The target is a HicB family antitoxin from a type II toxin-antitoxin system, or possibly one domain of it. The site spans several strands, the loops around them and a neighbouring helical surface, mixing hydrophobic side chains with acidic ones and accessible backbone.

Target sequence: MERIIMNICASSDSFAAYSESCEGIYAAGDTVEECKKDVETAIDLIKKNLPEEQWPEQIKKDYVLVWRYDVQSLLYYYGNMLSLSGLERLTGIHQKQLWAYMHGRSKPRVQQKERIEKALHGFAAELSELSLV

The starting minibinder, 87 residues long: KIHFKPLIRALRRFFRYPGDPEVSAKERQKAFDELKKSLEDLKKEEDLSESEKKFLDKMAKDLEFFAKLINKFFDKFKEQIEDLAEQ

Structure prediction before any mutation:
Amino acid sequence: MERIIMNICASSDSFAAYSESCEGIYAAGDTVEECKKDVETAIDLIKKNLPEEQWPEQIKKDYVLVWRYDVQSLLYYYGNMLSLSGLERLTGIHQKQLWAYMHGRSKPRVQQKERIEKALHGFAAELSELSLV
Amino acid sequence: KIHFKPLIRALRRFFRYPGDPEVSAKERQKAFDELKKSLEDLKKEEDLSESEKKFLDKMAKDLEFFAKLINKFFDKFKEQIEDLAEQ
């Protein structure tokens, strides 16, 4: 299974996606969710408009998309999913600060980036161990 | 901060006209030139974020990929014209 790494980044009016592991895939959207869906459109356009021998090698095979985010896009995506209060509970960072990061009004320092990443990884580990009774 | 939607729209013009080879080649070259100009202008912007810099750098690297596709369509177009001339 080929892994295509897609980077999502925030801009002043939208989000964009590009790949460092695959050529030619570029997408955008007003939300992170729309941008991710638009990646499928970008790949489809390559396949429909170019002969297969001209496709990037990674899309000639079965593949999965692996998402990477800048901090602003990550907080936008998971903030909309979990709420700011949920993110505060997970990260220990105040909602107003998370909101500022989410909207690009402040940039987290390295320690804050590491705190956010560690909190989300810890949450994923907890979810993977859950059992319903 | 850059505006991704116009930039992506410029790139996607590159794929817009697959039917008529002559029109498609001309329109793709125009789209490529506009994209290259936009990238050059955007890379001169001050206060680009780390993510924006990486995006623009990757798209600039991919210009070589798009250039190869333009050259391939020109070769195919030349073959079609030569075949018609022999009839």

All the structures here are computed, and each outcome reflects a predicted interface score rather than a measured affinity.

The binder starts out presenting its N-terminal loop and its first and third helices. On helix 1, F4 and I8 lie against the target's strands, and R12 forms a salt bridge with target D38. From helix 3, F55, K58, M59 and D62 gather around target Y26. Each candidate is made from the best design so far, the incumbent, and compared with it.

The first candidate carries F4Y and K72F, and predicted affinity rises. On helix 1, the tyrosine keeps the phenylalanine's contacts with target C9, S11 and A16 and adds A10. On helix 3, a lysine that only grazes target E53 gives way to a ring resting on target P51. Aromatic rings pack well against proline, so this is a plausible gain, although either substitution could be responsible. Both are carried forward.

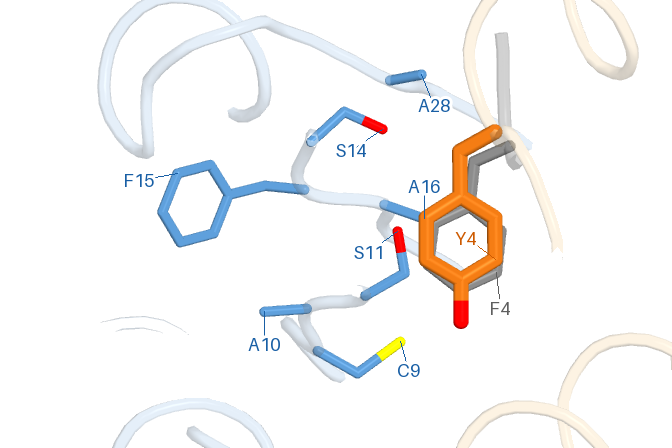
Binder F4Y beside target C9, A10, S11 and A16, with the old side chain gray, the new one orange and the target's residues blue. Each close-up shows one of several predicted models, with close polar atoms joined by dashes; the discussion ignores those that don't recur across predictions.

S51P with D62S, both on helix 3, ranks far lower. The proline trades a hydrogen bond to target D70 for packing against D70, Q72 and S73. Serine 62 hydrogen-bonds to target E23 and Y26 but loses the aspartate's bond to the G24 backbone, and binder K58 and M59 each lose a hydrogen bond too. The shorter side chain may loosen this whole polar network, though the proline could share the blame.

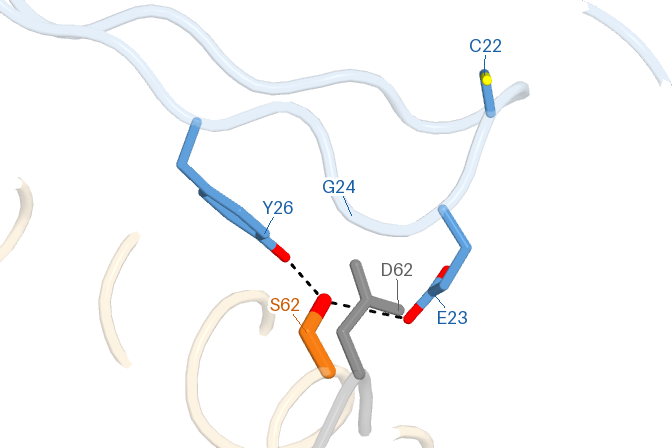
Binder D62S among target C22, E23, G24 and Y26.

Further along helix 3, K68Y and L69I come out behind in the prediction. The lysine only brushes target Q54, and the tyrosine finds no lasting partner at all. At binder position 69, isoleucine touches target L50 just as leucine does. The added aromatic surface buys no new packing, but the contacts do not clearly explain the decline.

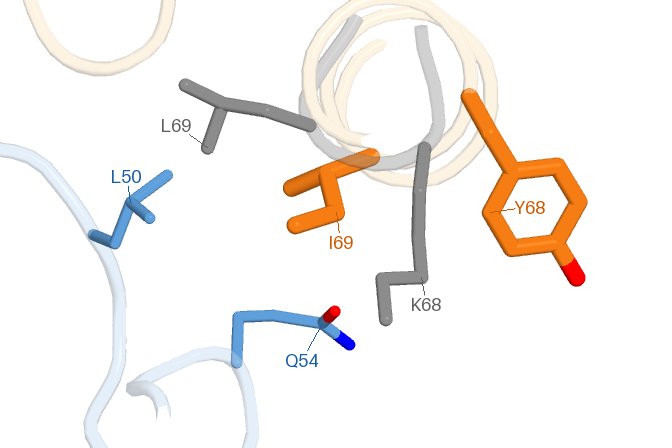
Binder K68Y and L69I near target L50 and Q54, with the old binder laid onto the new pose.

With I8V and P18L on helix 1, the design is superior by the score. Valine retains the isoleucine's contacts with target Y26, A27 and A28 using one carbon fewer. Leucine 18 reaches target L50, where the proline has no stable contact, and binder R16 now leans on target L45. Replacing proline may both regularize the helix and extend the hydrophobic contact, though its effect cannot be separated from the valine's. This candidate becomes the incumbent.

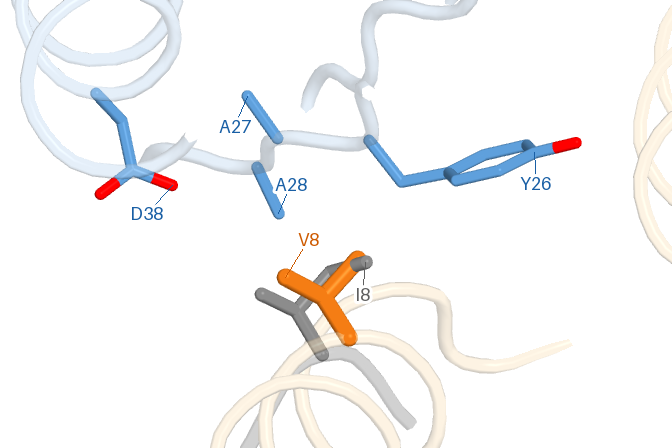
Binder I8V against target Y26, A27 and A28.

Next come F15A and G19L, and predicted affinity falls sharply. In the incumbent, binder F15 extends from helix 1 onto target L45 and I46; alanine reaches neither. The neighbouring contacts of binder R16 with target L45 and binder L18 with target L50 also disappear. Leucine 19 meets target N49 more fully than glycine does, but touching a polar side chain is probably poor compensation for uncovering a hydrophobic patch.

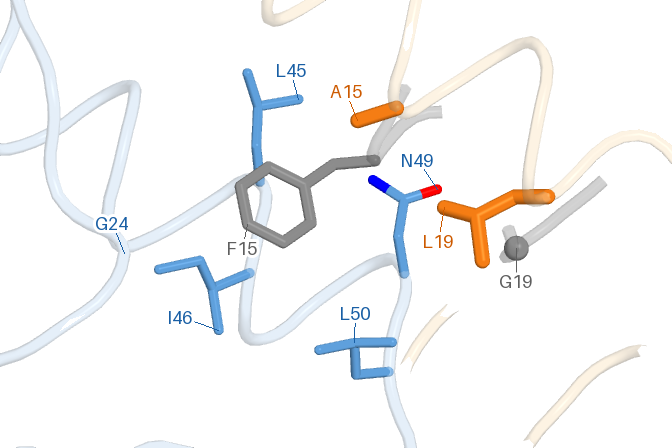
Binder F15A and G19L facing target L45, I46, N49 and L50.

Pairing K54P with D62S gives a candidate that ranks lower. Binder position 54 hardly meets target Y18 as either residue, although proline within a helix can distort it. Serine 62 again lacks the bond to the target's G24 backbone, and binder K58 loses its bonds to the backbone of target S19 and C22. Removing the negative charge beside target E23 ought to relieve some repulsion, but any such benefit appears to be outweighed.

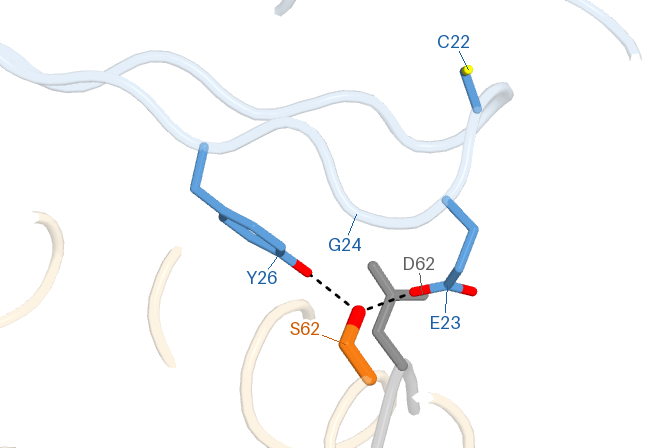
Binder D62S beside target E23, G24 and Y26.

The candidate bearing K1A and M59Q is less likely to bind, by the model. At the N-terminus, alanine keeps little of the lysine's contact with target S12, and binder I2 loses its backbone hydrogen bond to target S11. Glutamine 59 preserves the methionine's packing and backbone bond with target Y26. The cost may come from a looser terminus, or from setting a polar amide against that aromatic ring.

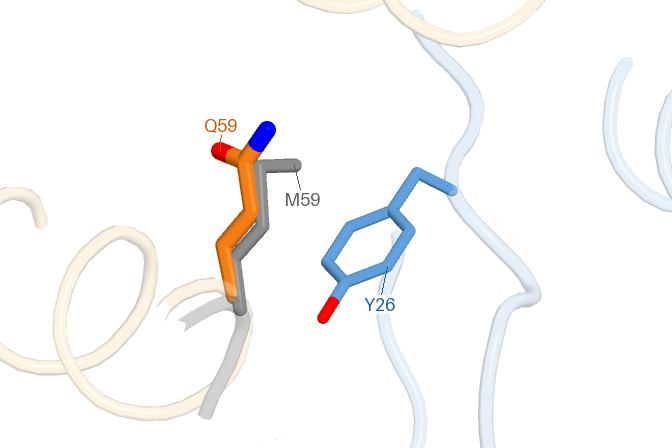
Binder M59Q next to target Y26.

Y4L together with K54H leaves predicted affinity essentially unchanged. Leucine 4 still covers target S11 and A16 but gives up C9, which binder S51 now touches. Histidine 54 is as marginal to target Y18 as the lysine is. This suggests that binder position 4 can manage without an aromatic ring, but with no gain the incumbent stays.

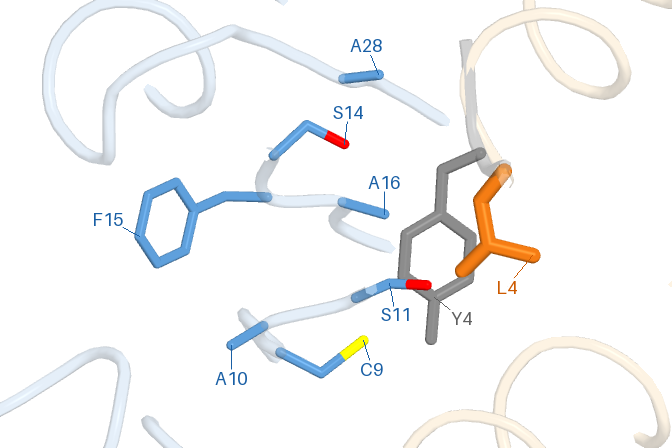
Binder Y4L over target C9, S11 and A16.

E52R and F72M, both on helix 3, are inferior by the score. Arginine 52 settles against target S11, which the glutamate only skims. The incumbent's F72 by now spans target P51, E53 and Q54, whereas methionine keeps only Q54, so a broad ring seems to cover this surface better than a flexible chain. The backbone bond from binder I2 to target S11 is also lost and may contribute.

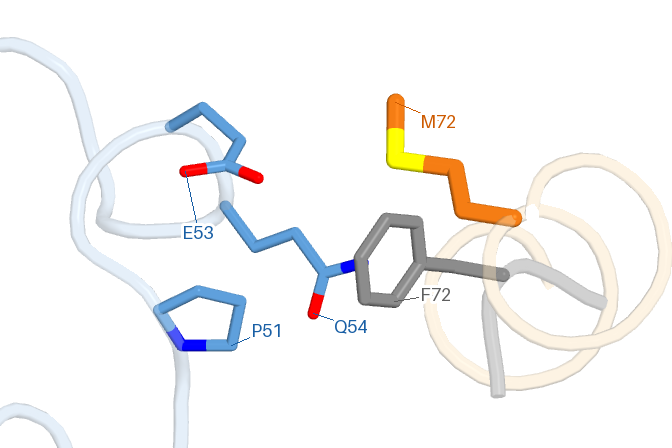
Binder F72M alongside target P51, E53 and Q54.

Predicted affinity falls when V8I is combined with R16W. Isoleucine 8 touches the same target residues as valine, Y26, A27 and A28, and tryptophan 16 lies on target L45 as the arginine does. Neither residue gains a partner, while binder I2 loses its backbone bond to target S11. The result fits a preference for valine at binder position 8, but the local contacts offer no clear cause.

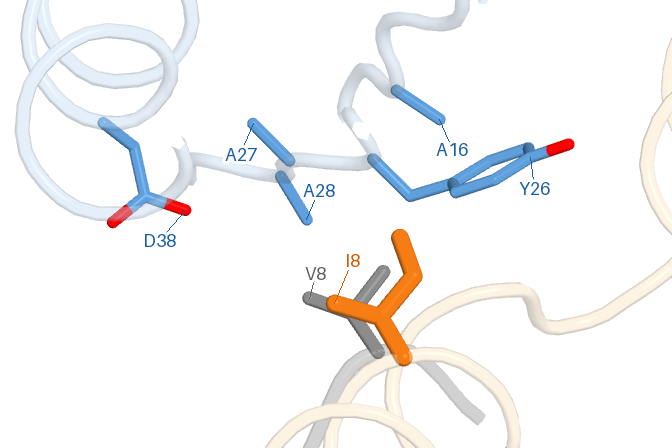
Binder V8I near target A16, Y26, A27 and A28.

The candidate with D62K and F73D comes out far behind in the prediction. Lysine might seem a natural partner for target E23, yet it merely rests against G24, abandoning the aspartate's hydrogen bonds to target G24 and Y26. Later in helix 3, aspartate 73 loses the phenylalanine's contact with target L50, and binder L18 lets go of that residue too. Both a polar network and a hydrophobic patch are disrupted, and either could account for much of the drop.

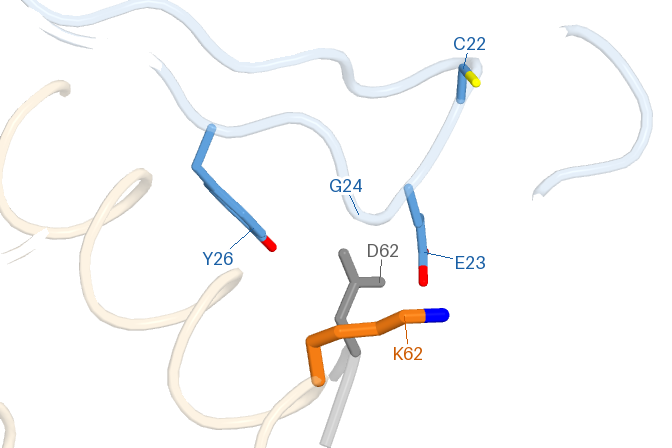
Binder D62K at target C22, E23, G24 and Y26.

V8L with D62N is much less likely to bind, by the model. Leucine 8 keeps the valine's partners, and asparagine 62 keeps the hydrogen bonds to target G24 and Y26 while losing contact with E23. Along helix 1, however, binder Y4 loses target C9, R12 loses its bond to the target's D38 backbone, and F15 loses target I46. The bulkier leucine may wedge the helix away from the strands, though a cost from the asparagine cannot be excluded.

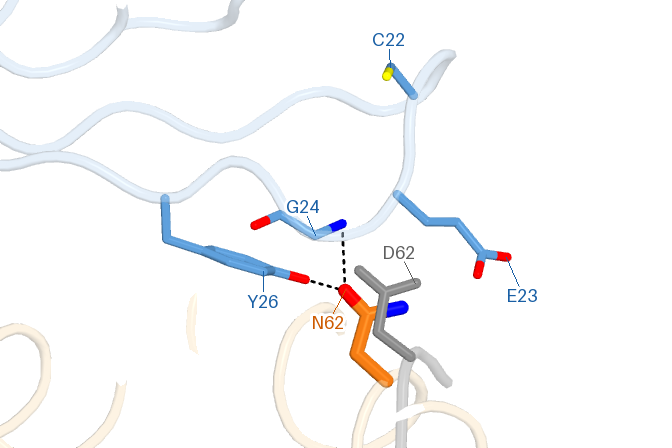
Binder D62N adjoining target E23, G24 and Y26.

Introducing R16F and L18F on helix 1 makes the design rank far lower. Binder position 16 shifts from target L45 to the polar N49, and phenylalanine 18 fails to hold the leucine's contact with target L50. Binder F15 also slips off target I46. Although binder F66 picks up target E23 and L50, the rings apparently fit this helical surface poorly, which suggests that shape matters here as well as hydrophobicity.

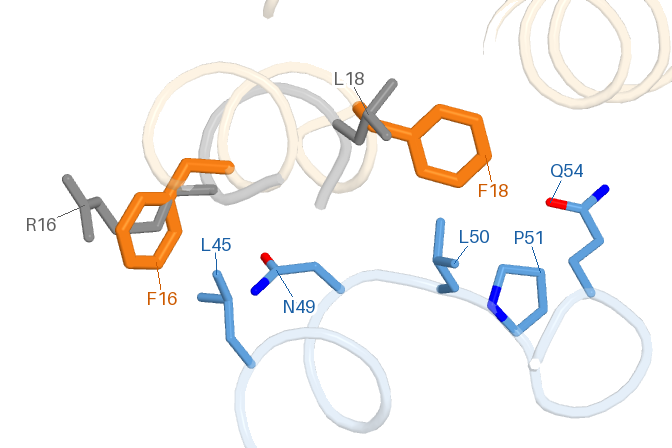
Binder R16F and L18F around target L45, N49 and L50.

K1I plus F15D is inferior to the incumbent by the score. Isoleucine 1 leaves target S12 for S11, S73 and Y76, while binder I2 and H3 lose their hydrogen bonds to target S11 and D13. Aspartate 15 makes a backbone hydrogen bond with target N49 but surrenders the packing on L45 and I46. A carboxylate is poor cover for those aliphatic side chains, and the rearranged terminus may add to the penalty.

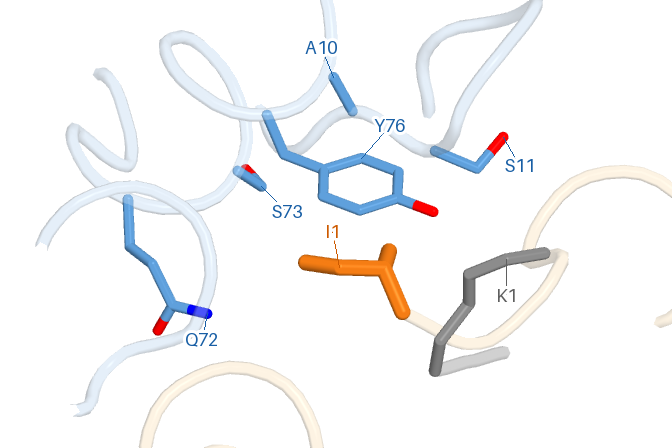
Binder K1I near target S11, S73 and Y76, with the old binder laid onto the new pose.

With R12Y and F15N, the candidate comes out behind in the prediction. Tyrosine 12 reproduces much of the arginine's role, bonding to the backbone of target Y26 and D38 and lying against A42 and L45. Its link to the D38 side chain is a hydrogen bond, and binder R9 now supplies a salt bridge. Asparagine 15 leaves target L45 and I46 and scarcely reaches N49. That loss echoes the other replacements of binder F15, making it the likelier cause.

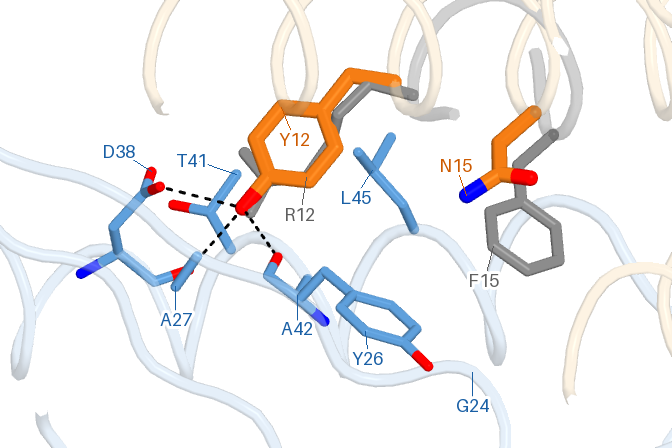
Binder R12Y and F15N with target Y26, D38, A42 and L45.

For E52P and F65N on helix 3, predicted affinity falls. Proline 52 removes only a glancing contact with target S11, although it may also affect the helix. Asparagine 65 gains a hydrogen bond to target E23 but loses the phenylalanine's packing on target P56. A polar bond that competes with water may be worth less than a ring against proline.

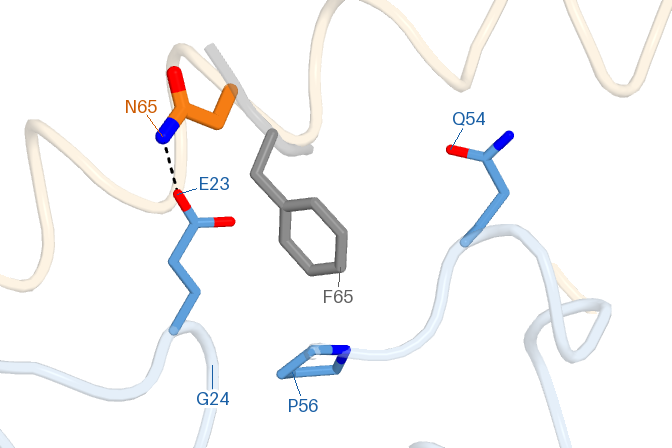
Binder F65N near target E23, G24 and P56.

The best design overall is the fourth candidate, which carries F4Y, I8V, P18L and K72F. It ranks far higher than the starting design, and its interface is predicted with confidence.

Final sequence: KIHYKPLVRALRRFFRYLGDPEVSAKERQKAFDELKKSLEDLKKEEDLSESEKKFLDKMAKDLEFFAKLINFFFDKFKEQIEDLAEQ

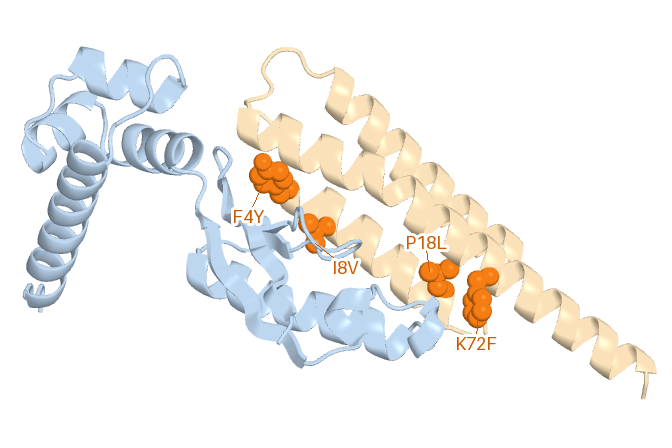
The whole final complex, with the target pale blue, the binder pale orange and the side chains that differ from the start as orange spheres.

Against this target, the predictions favor well-fitted hydrophobic cover from its L45 and I46 across to L50, P51 and P56. The binder supplies this with phenylalanine at 15, 65, 72 and 73 and leucine at 18 and 69. Against the target's strands, a compact valine appears best at binder position 8, while position 4 seems to accept tyrosine or leucine. Because the substitutions come in pairs, these individual preferences remain inferences.

The favored designs also surround target Y26 with binder L11, F55 and M59, and keep a set of polar anchors. Binder D62 bonds to target G24 and Y26, binder K58 to the backbone of target S19 and C22, and binder R12 to target D38, while the N-terminal loop holds target S11 and D13. Every candidate that replaces D62 ranks lower, despite the like charge of target E23 nearby. The predictions likewise argue against small or polar residues at binder positions 15, 65 and 73, prolines in helix 3, and aromatic replacements at 16 and 18.